# Minibinder design review: a helical site on a Marinilactibacillus protein

A glycine sits partway along one helix of the site, leaving a gap among larger aliphatic, amide and acidic side chains. That helix belongs to the target, a cyclodeaminase/cyclohydrolase domain-containing protein from Marinilactibacillus.

Target sequence: MIEQSISAYLNQLQSKEGMPGGGSATAIIGAMSSALGHMISDIQKDKKNFKEYKNDLERITKETKKIRTRFEALSEEDAVAFEPVSKAYKLPKETDEQIRNRQEAIESGLKGATQPPLEMMKETLKLIDLYKELRRIDIKGSIVNDIAVGVLFAKTTLQSAYLNVLVNTDFIKNEQIKIELEGLGNAYLVQGETKADQIYADTKYYLVHKKWPALD

The starting design was a 64-residue minibinder: SKPVPEMTIEEMAEYAFKAYMREVRPEMADAVSSGKADKATRKKYRRYFRIYRRIVLENALPFQ

A model of the two together, with the target as the first chain:
Amino acid sequence: MIEQSISAYLNQLQSKEGMPGGGSATAIIGAMSSALGHMISDIQKDKKNFKEYKNDLERITKETKKIRTRFEALSEEDAVAFEPVSKAYKLPKETDEQIRNRQEAIESGLKGATQPPLEMMKETLKLIDLYKELRRIDIKGSIVNDIAVGVLFAKTTLQSAYLNVLVNTDFIKNEQIKIELEGLGNAYLVQGETKADQIYADTKYYLVHKKWPALD
Amino acid sequence: SKPVPEMTIEEMAEYAFKAYMREVRPEMADAVSSGKADKATRKKYRRYFRIYRRIVLENALPFQ
Repeated sequence: MIEQSISAYLNQLQSKEGMPGGGSATAIIGAMSSALGHMISDIQKDKKNFKEYKNDLERITKETKKIRTRFEALSEEDAVAFEPVSKAYKLPKETDEQIRNRQEAIESGLKGATQPPLEMMKETLKLIDLYKELRRIDIKGSIVNDIAVGVLFAKTTLQSAYLNVLVNTDFIKNEQIKIELEGLGNAYLVQGETKADQIYADTKYYLVHKKWPALD
Repeated sequence: SKPVPEMTIEEMAEYAFKAYMREVRPEMADAVSSGKADKATRKKYRRYFRIYRRIVLENALPFQ
């Protein structure tokens, strides 16, 4: 899937087949955000002006590559994550024991299908923290635009993955499991949105004023 | 109601929970806030708050 051309991937995404879908696409946007963060840190680490930040920038370069790889894997994992649920719905339902076993399989499958989008959110939080470090280094020039674009992609990934959590949890009948999964997604969402919004506001300010706003 | 920077962690968790419940369980949230929820509904709402509060505390959610 990720080894194909962008055009080939988009042809599949737009097709009536519905595979890959929006969940897999969410991970690809996350991978693009990671790639932008990697490019920014890789460029800055070799500049004389950032000699004191070289170790931090090298770490960010390595971490963004790992996060990108993880998003690429999550795109594939999400694409097949619903198969156990689909199989469970086909189980026999003629006896009370069969109905119970079928329901247990459906709930187990839904809990599993919720894991890729939750993990996308967790990876996005790591990525947003790396963008926060890049903001604090006071990078200069037009490349600051790529910080803004990258953090917008990260926020999009975070918000879209949260919706994918809700799509799966909507089918969960066990209310304790439902609240636990939704609550975890909500916790990631609130934390990540707050940080991403501040980074975006700061980068937009820089692009307008040609100086960073004061840190509080 | 306090500004967010002056809230305790407990107050912030409850504020966030109410917003979350209005988003995902609007009928239950409305029933509880209006005082029209029955005993069983209020018990569920409090149980959901305890679960959510644990998640907030374990993840140290900042509102700063």

Each candidate was made from the baseline, the best design at that point, and compared with it. However plausible they look, all structures and binding effects here were computed, not measured.

## The binder's first and third helices

The first candidate combined Tyr20→Arg in helix 1 with Tyr48→His in helix 3, and it underperformed in silico. Neither it nor the starting design could be placed reliably on the target, so contacts offered no explanation, and neither mutation could be blamed alone. Both were dropped.

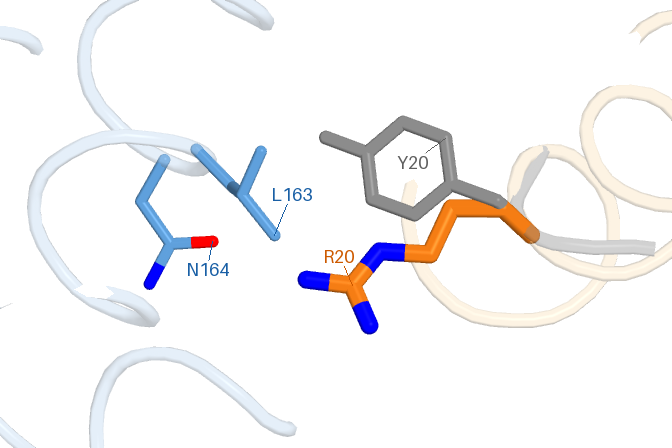
Tyr20→Arg near target Leu163 and Asn164, with the old binder laid onto the new pose, the old side chain in gray, the new one in orange and target residues in blue. Only one of the repeated predictions is pictured each time, with dashes for its possible hydrogen bonds; the description keeps to bonds found in a majority of the models.

Leu61→Gln, near the end of helix 3, left computed binding about the same. The binder's position remained uncertain with either the hydrocarbon or the amide side chain, and the baseline kept its leucine.

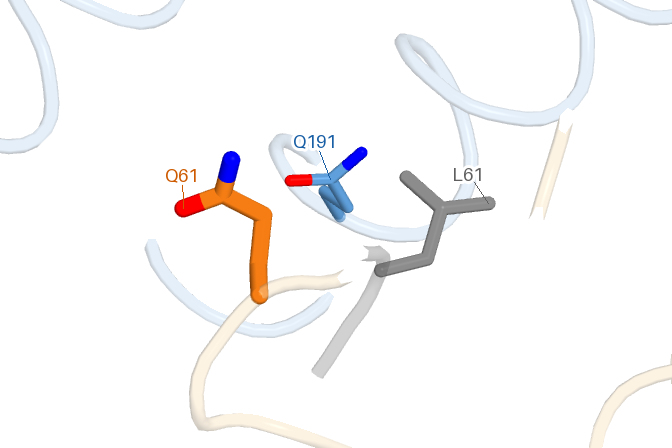
Leu61→Gln beside target Gln191, with the old binder superimposed on the new pose.

Arg47→Pro in helix 3, together with Gln64→Arg at the C-terminus, was predicted to impair binding. Again there was no dependable pose to interpret. Proline lacks the backbone amide hydrogen that helices rely on and may have disturbed the fold, but its effect was not isolated. Neither mutation was kept.

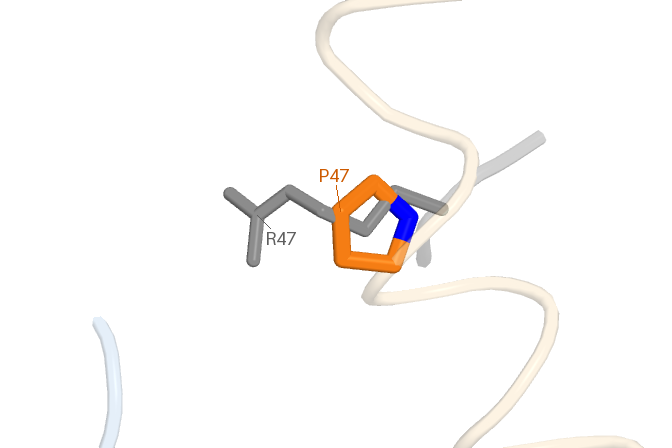
Arg47→Pro, with the old binder laid onto the new pose and no target residue close enough to draw.

## The surface around target Ala187

With Ala60→Met in helix 3, predicted affinity increased greatly. The alanine design had no settled pose, whereas Met60 lay against target Ala187, Tyr188 and Gln191. Its long, flexible, nonpolar side chain probably reached a surface that a methyl group could not, anchoring the binder. This candidate became the baseline.

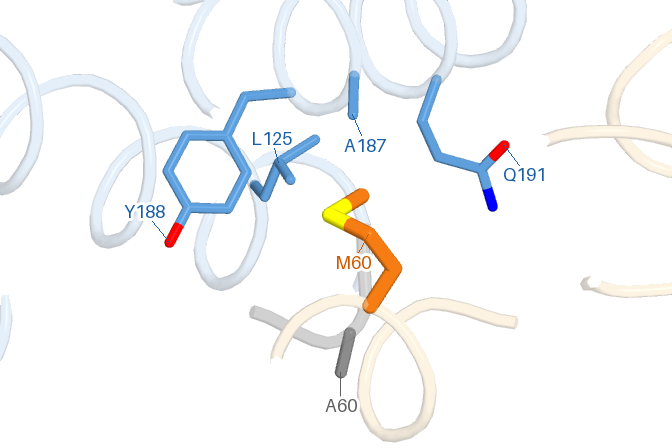
Ala60→Met among target Leu125, Ala187, Tyr188 and Gln191, with the old binder overlaid on the new pose.

Met12→Phe in helix 1 outperformed that baseline in silico. Met12 had only grazed target Gln191, while the phenyl ring covered Ala187, Val190 and Gln191, suggesting that a broad hydrophobic face suited this patch.

Other contacts shifted too. Binder Met60 reached target Leu184, and the backbone of binder Leu61 hydrogen-bonded to target Gln191. Binder Phe63 moved from target Lys122 to Thr194, while binder Val4 and Ile51 lost their respective contacts with target Val190 and Glu180. Phe12 was carried forward.

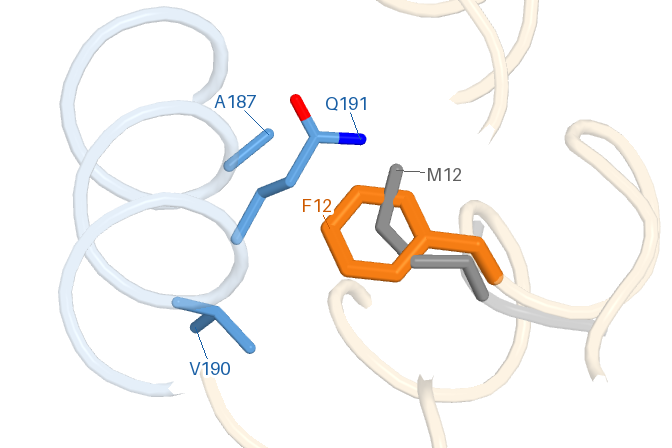
Met12→Phe with target Ala187, Val190 and Gln191.

## Along the target helix from Gly183 to Thr194

Tyr52→Arg in helix 3 was predicted to be severely damaging. The tyrosine had rested on target Gly183, the glycine in the middle of the site, and hydrogen-bonded to target Asn186. With arginine, the binder no longer had a trustworthy pose. Glycine lets a flat ring approach the helix backbone closely, and a flexible, charged side chain probably could not reproduce that fit. Tyr52 stayed.

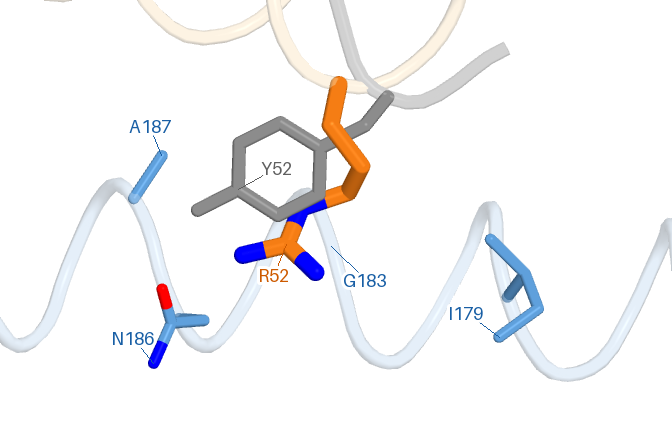
Tyr52→Arg with target Ile179, Gly183, Asn186 and Ala187.

Pro5→Ala, in the binder's N-terminal loop, made little difference to predicted affinity. Proline had leaned on target Thr194, and alanine made no lasting contact, so this peripheral packing seemed to contribute little. The baseline was unchanged.

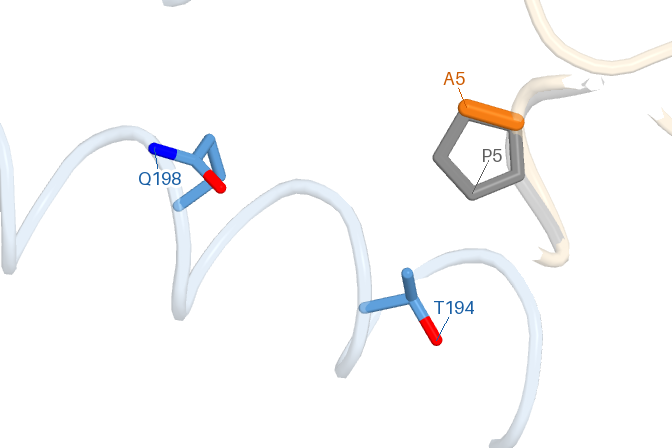
Pro5→Ala with target Thr194 and Gln198.

Computed binding went up with Ala16→Thr in helix 1. Alanine had only brushed target Asn186, whereas Thr16 made a backbone hydrogen bond with it and packed against target Val190. The branched side chain may have filled a small gap and seated the helix more closely. Because the bond involved backbone, the gain could not simply be credited to the new hydroxyl. Thr16 joined the baseline.

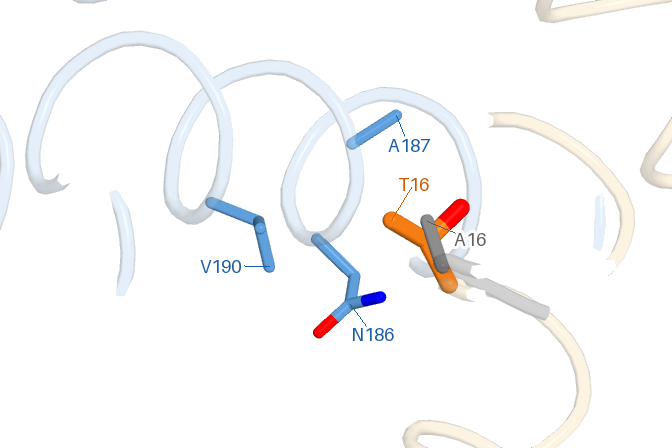
Ala16→Thr with target Asn186, Ala187 and Val190.

## The binder's C-terminal end

The candidate pairing Ile55→Val in helix 3 with Gln64→Met at the terminus was predicted to improve binding. Valine touched the same target residues as isoleucine, Glu180 and Leu184. Gln64 had made a backbone hydrogen bond with target Lys132, while Met64 merely skimmed target Gln191.

Nearby, binder Phe63 left target Thr194 and settled against Lys122, Leu125 and Lys126. Binder Met60 lost contact with target Leu184, and binder Leu61 lost its backbone bond to target Gln191. A leucine and the hydrocarbon stems of two lysines can cradle an aromatic ring, which might explain the gain, though neither mutation was tested alone. Both were carried forward.

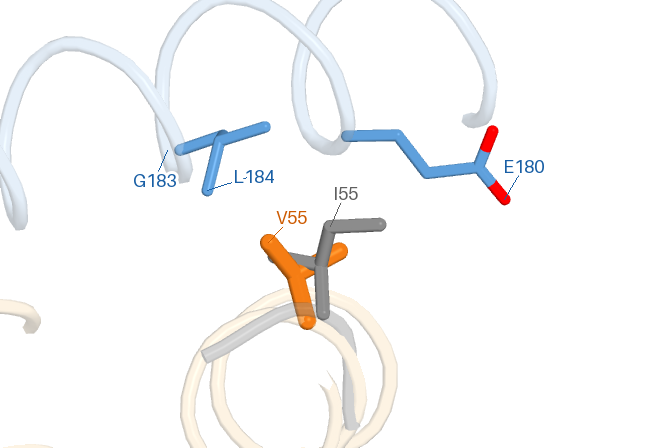
Ile55→Val with target Glu180, Gly183 and Leu184.

Pro62→His, at the end of helix 3, performed much like the baseline in silico. Proline had made only marginal contact with target Asp129, and histidine found no steady partner, so there was apparently little to lose. The mutation was not adopted.

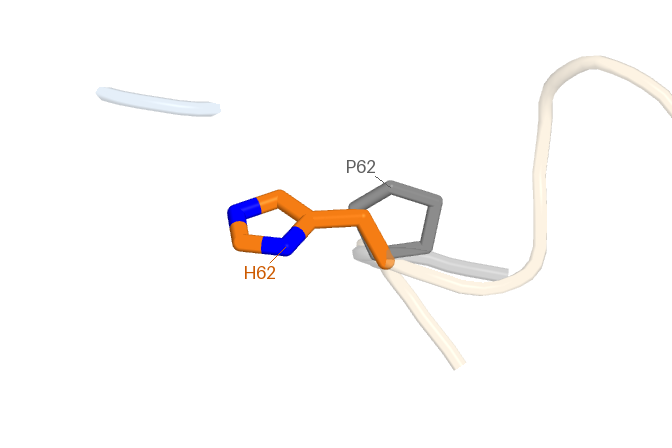
Pro62→His, with no target residue near enough to be shown.

## The edges and center of the interface

Tyr48→Phe in helix 3 was predicted to be tolerated, with no clear gain. Removing the hydroxyl removed a hydrogen bond to target Glu175, but the ring still lay against Glu175 and Ile179. That bond therefore appeared dispensable. The baseline retained tyrosine.

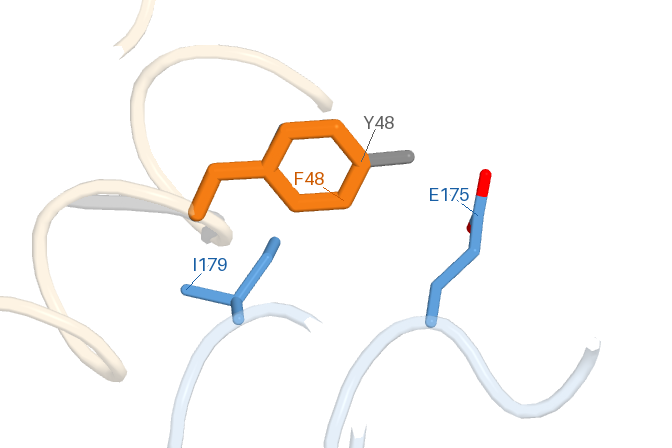
Tyr48→Phe with target Glu175 and Ile179.

Phe12→Asp in helix 1 sent computed binding sharply down. The ring's contacts with target Ala187, Val190 and Gln191 disappeared, aspartate formed no stable replacements, and the binder adopted a different pose. A short carboxylate is costly to bury against nonpolar groups. The predicted order of phenylalanine over methionine, together with this loss, pointed to a need for hydrophobic coverage, and Phe12 was kept.

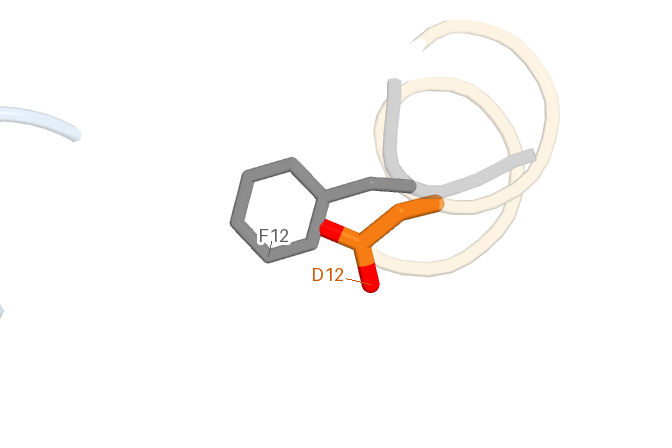
Phe12→Asp, with the old binder superimposed on the new pose and no target residue within drawing distance.

Predicted affinity held roughly steady with Pro5→Leu in the N-terminal loop. Leucine preserved the contact with target Thr194 and added Lys195, while binder Val4 picked up target Val190. Extra packing here thus mattered as little as its removal by alanine had, perhaps because the loop was exposed and mobile. Pro5 remained.

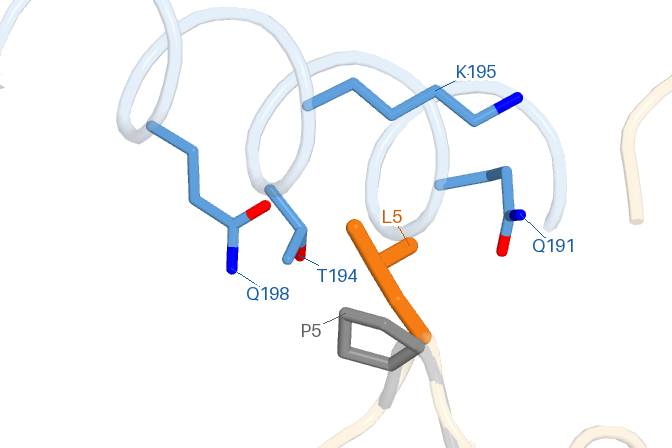
Pro5→Leu with target Gln191, Thr194, Lys195 and Gln198.

Tyr48→Arg in helix 3 was about neutral in silico. Arginine packed against target Glu175 and Ile179 as tyrosine had, and replaced the hydrogen bond to Glu175 with a salt bridge. Surface ion pairs compete with water, which may be why this one brought no benefit. Tyrosine, phenylalanine and arginine shared the same packing partners and fared alike, and the baseline again kept tyrosine.

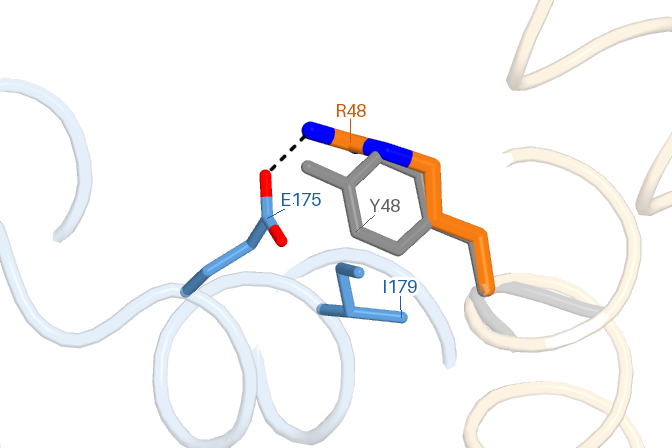
Tyr48→Arg with target Glu175 and Ile179.

Met60→Trp in helix 3 underperformed in silico by a wide margin. Of methionine's target partners, tryptophan retained Gln191 but lost Ala187 and Tyr188. Binder Phe63 also lost its packing against target Lys126 and its backbone hydrogen bond to Gln191, although binder Val4 gained contact with target Val190. The rigid indole was probably too bulky for a space that alanine had underfilled. Met60 was retained.

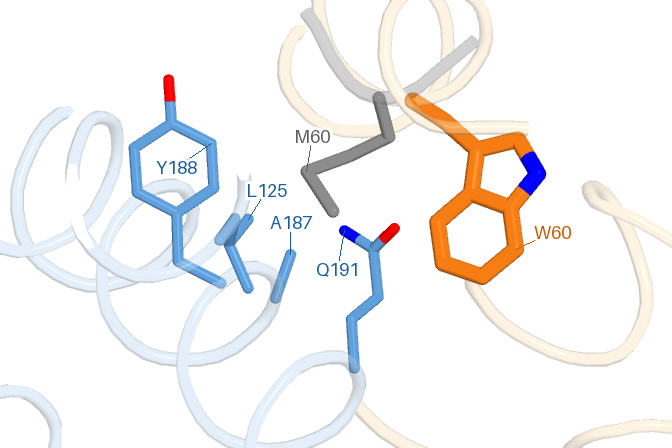
Met60→Trp with target Leu125, Ala187, Tyr188 and Gln191.

## The whole interface

The best design carried Met12→Phe, Ala16→Thr, Ile55→Val, Ala60→Met and Gln64→Met. It far outperformed the starting design in silico, and its interface was predicted with confidence.

Final sequence: SKPVPEMTIEEFAEYTFKAYMREVRPEMADAVSSGKADKATRKKYRRYFRIYRRVVLENMLPFM

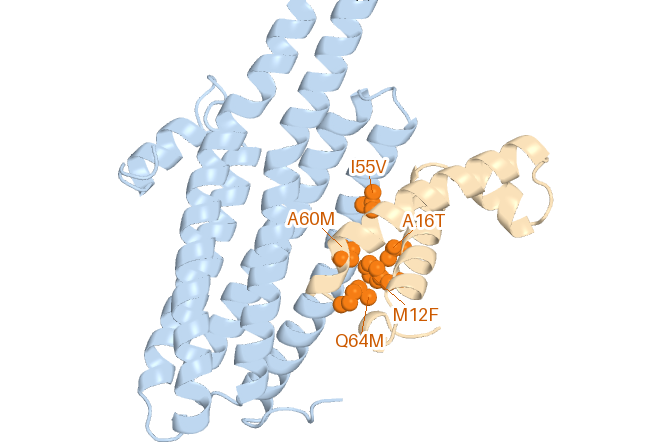
The final complex, with the target in pale blue, the binder in pale orange and side chains that differ from the start as orange spheres.

The predictions favored close, largely nonpolar packing along the target helix from Gly183 to Gln191. The clearest preferences on the binder were a flexible methionine at position 60 against target Ala187 and Tyr188, an aromatic ring at position 12 over target Ala187 and Val190, and a tyrosine at position 52 across target Gly183 and Asn186. Threonine was preferred to alanine at position 16, while Val55 and Met64 were supported only as a pair.

In the final model, binder Phe63 also lay against target Lys122, Leu125 and Lys126, and binder Tyr20 hydrogen-bonded to target Glu182, but neither position was varied alone. Binder positions 5, 48 and 62 accepted the single substitutions tried, and added loop packing or an edge salt bridge brought no predicted advantage. The predictions argued most strongly against replacing the rings at positions 12 and 52 with charged side chains, and against a residue as small as alanine or as bulky as tryptophan at position 60.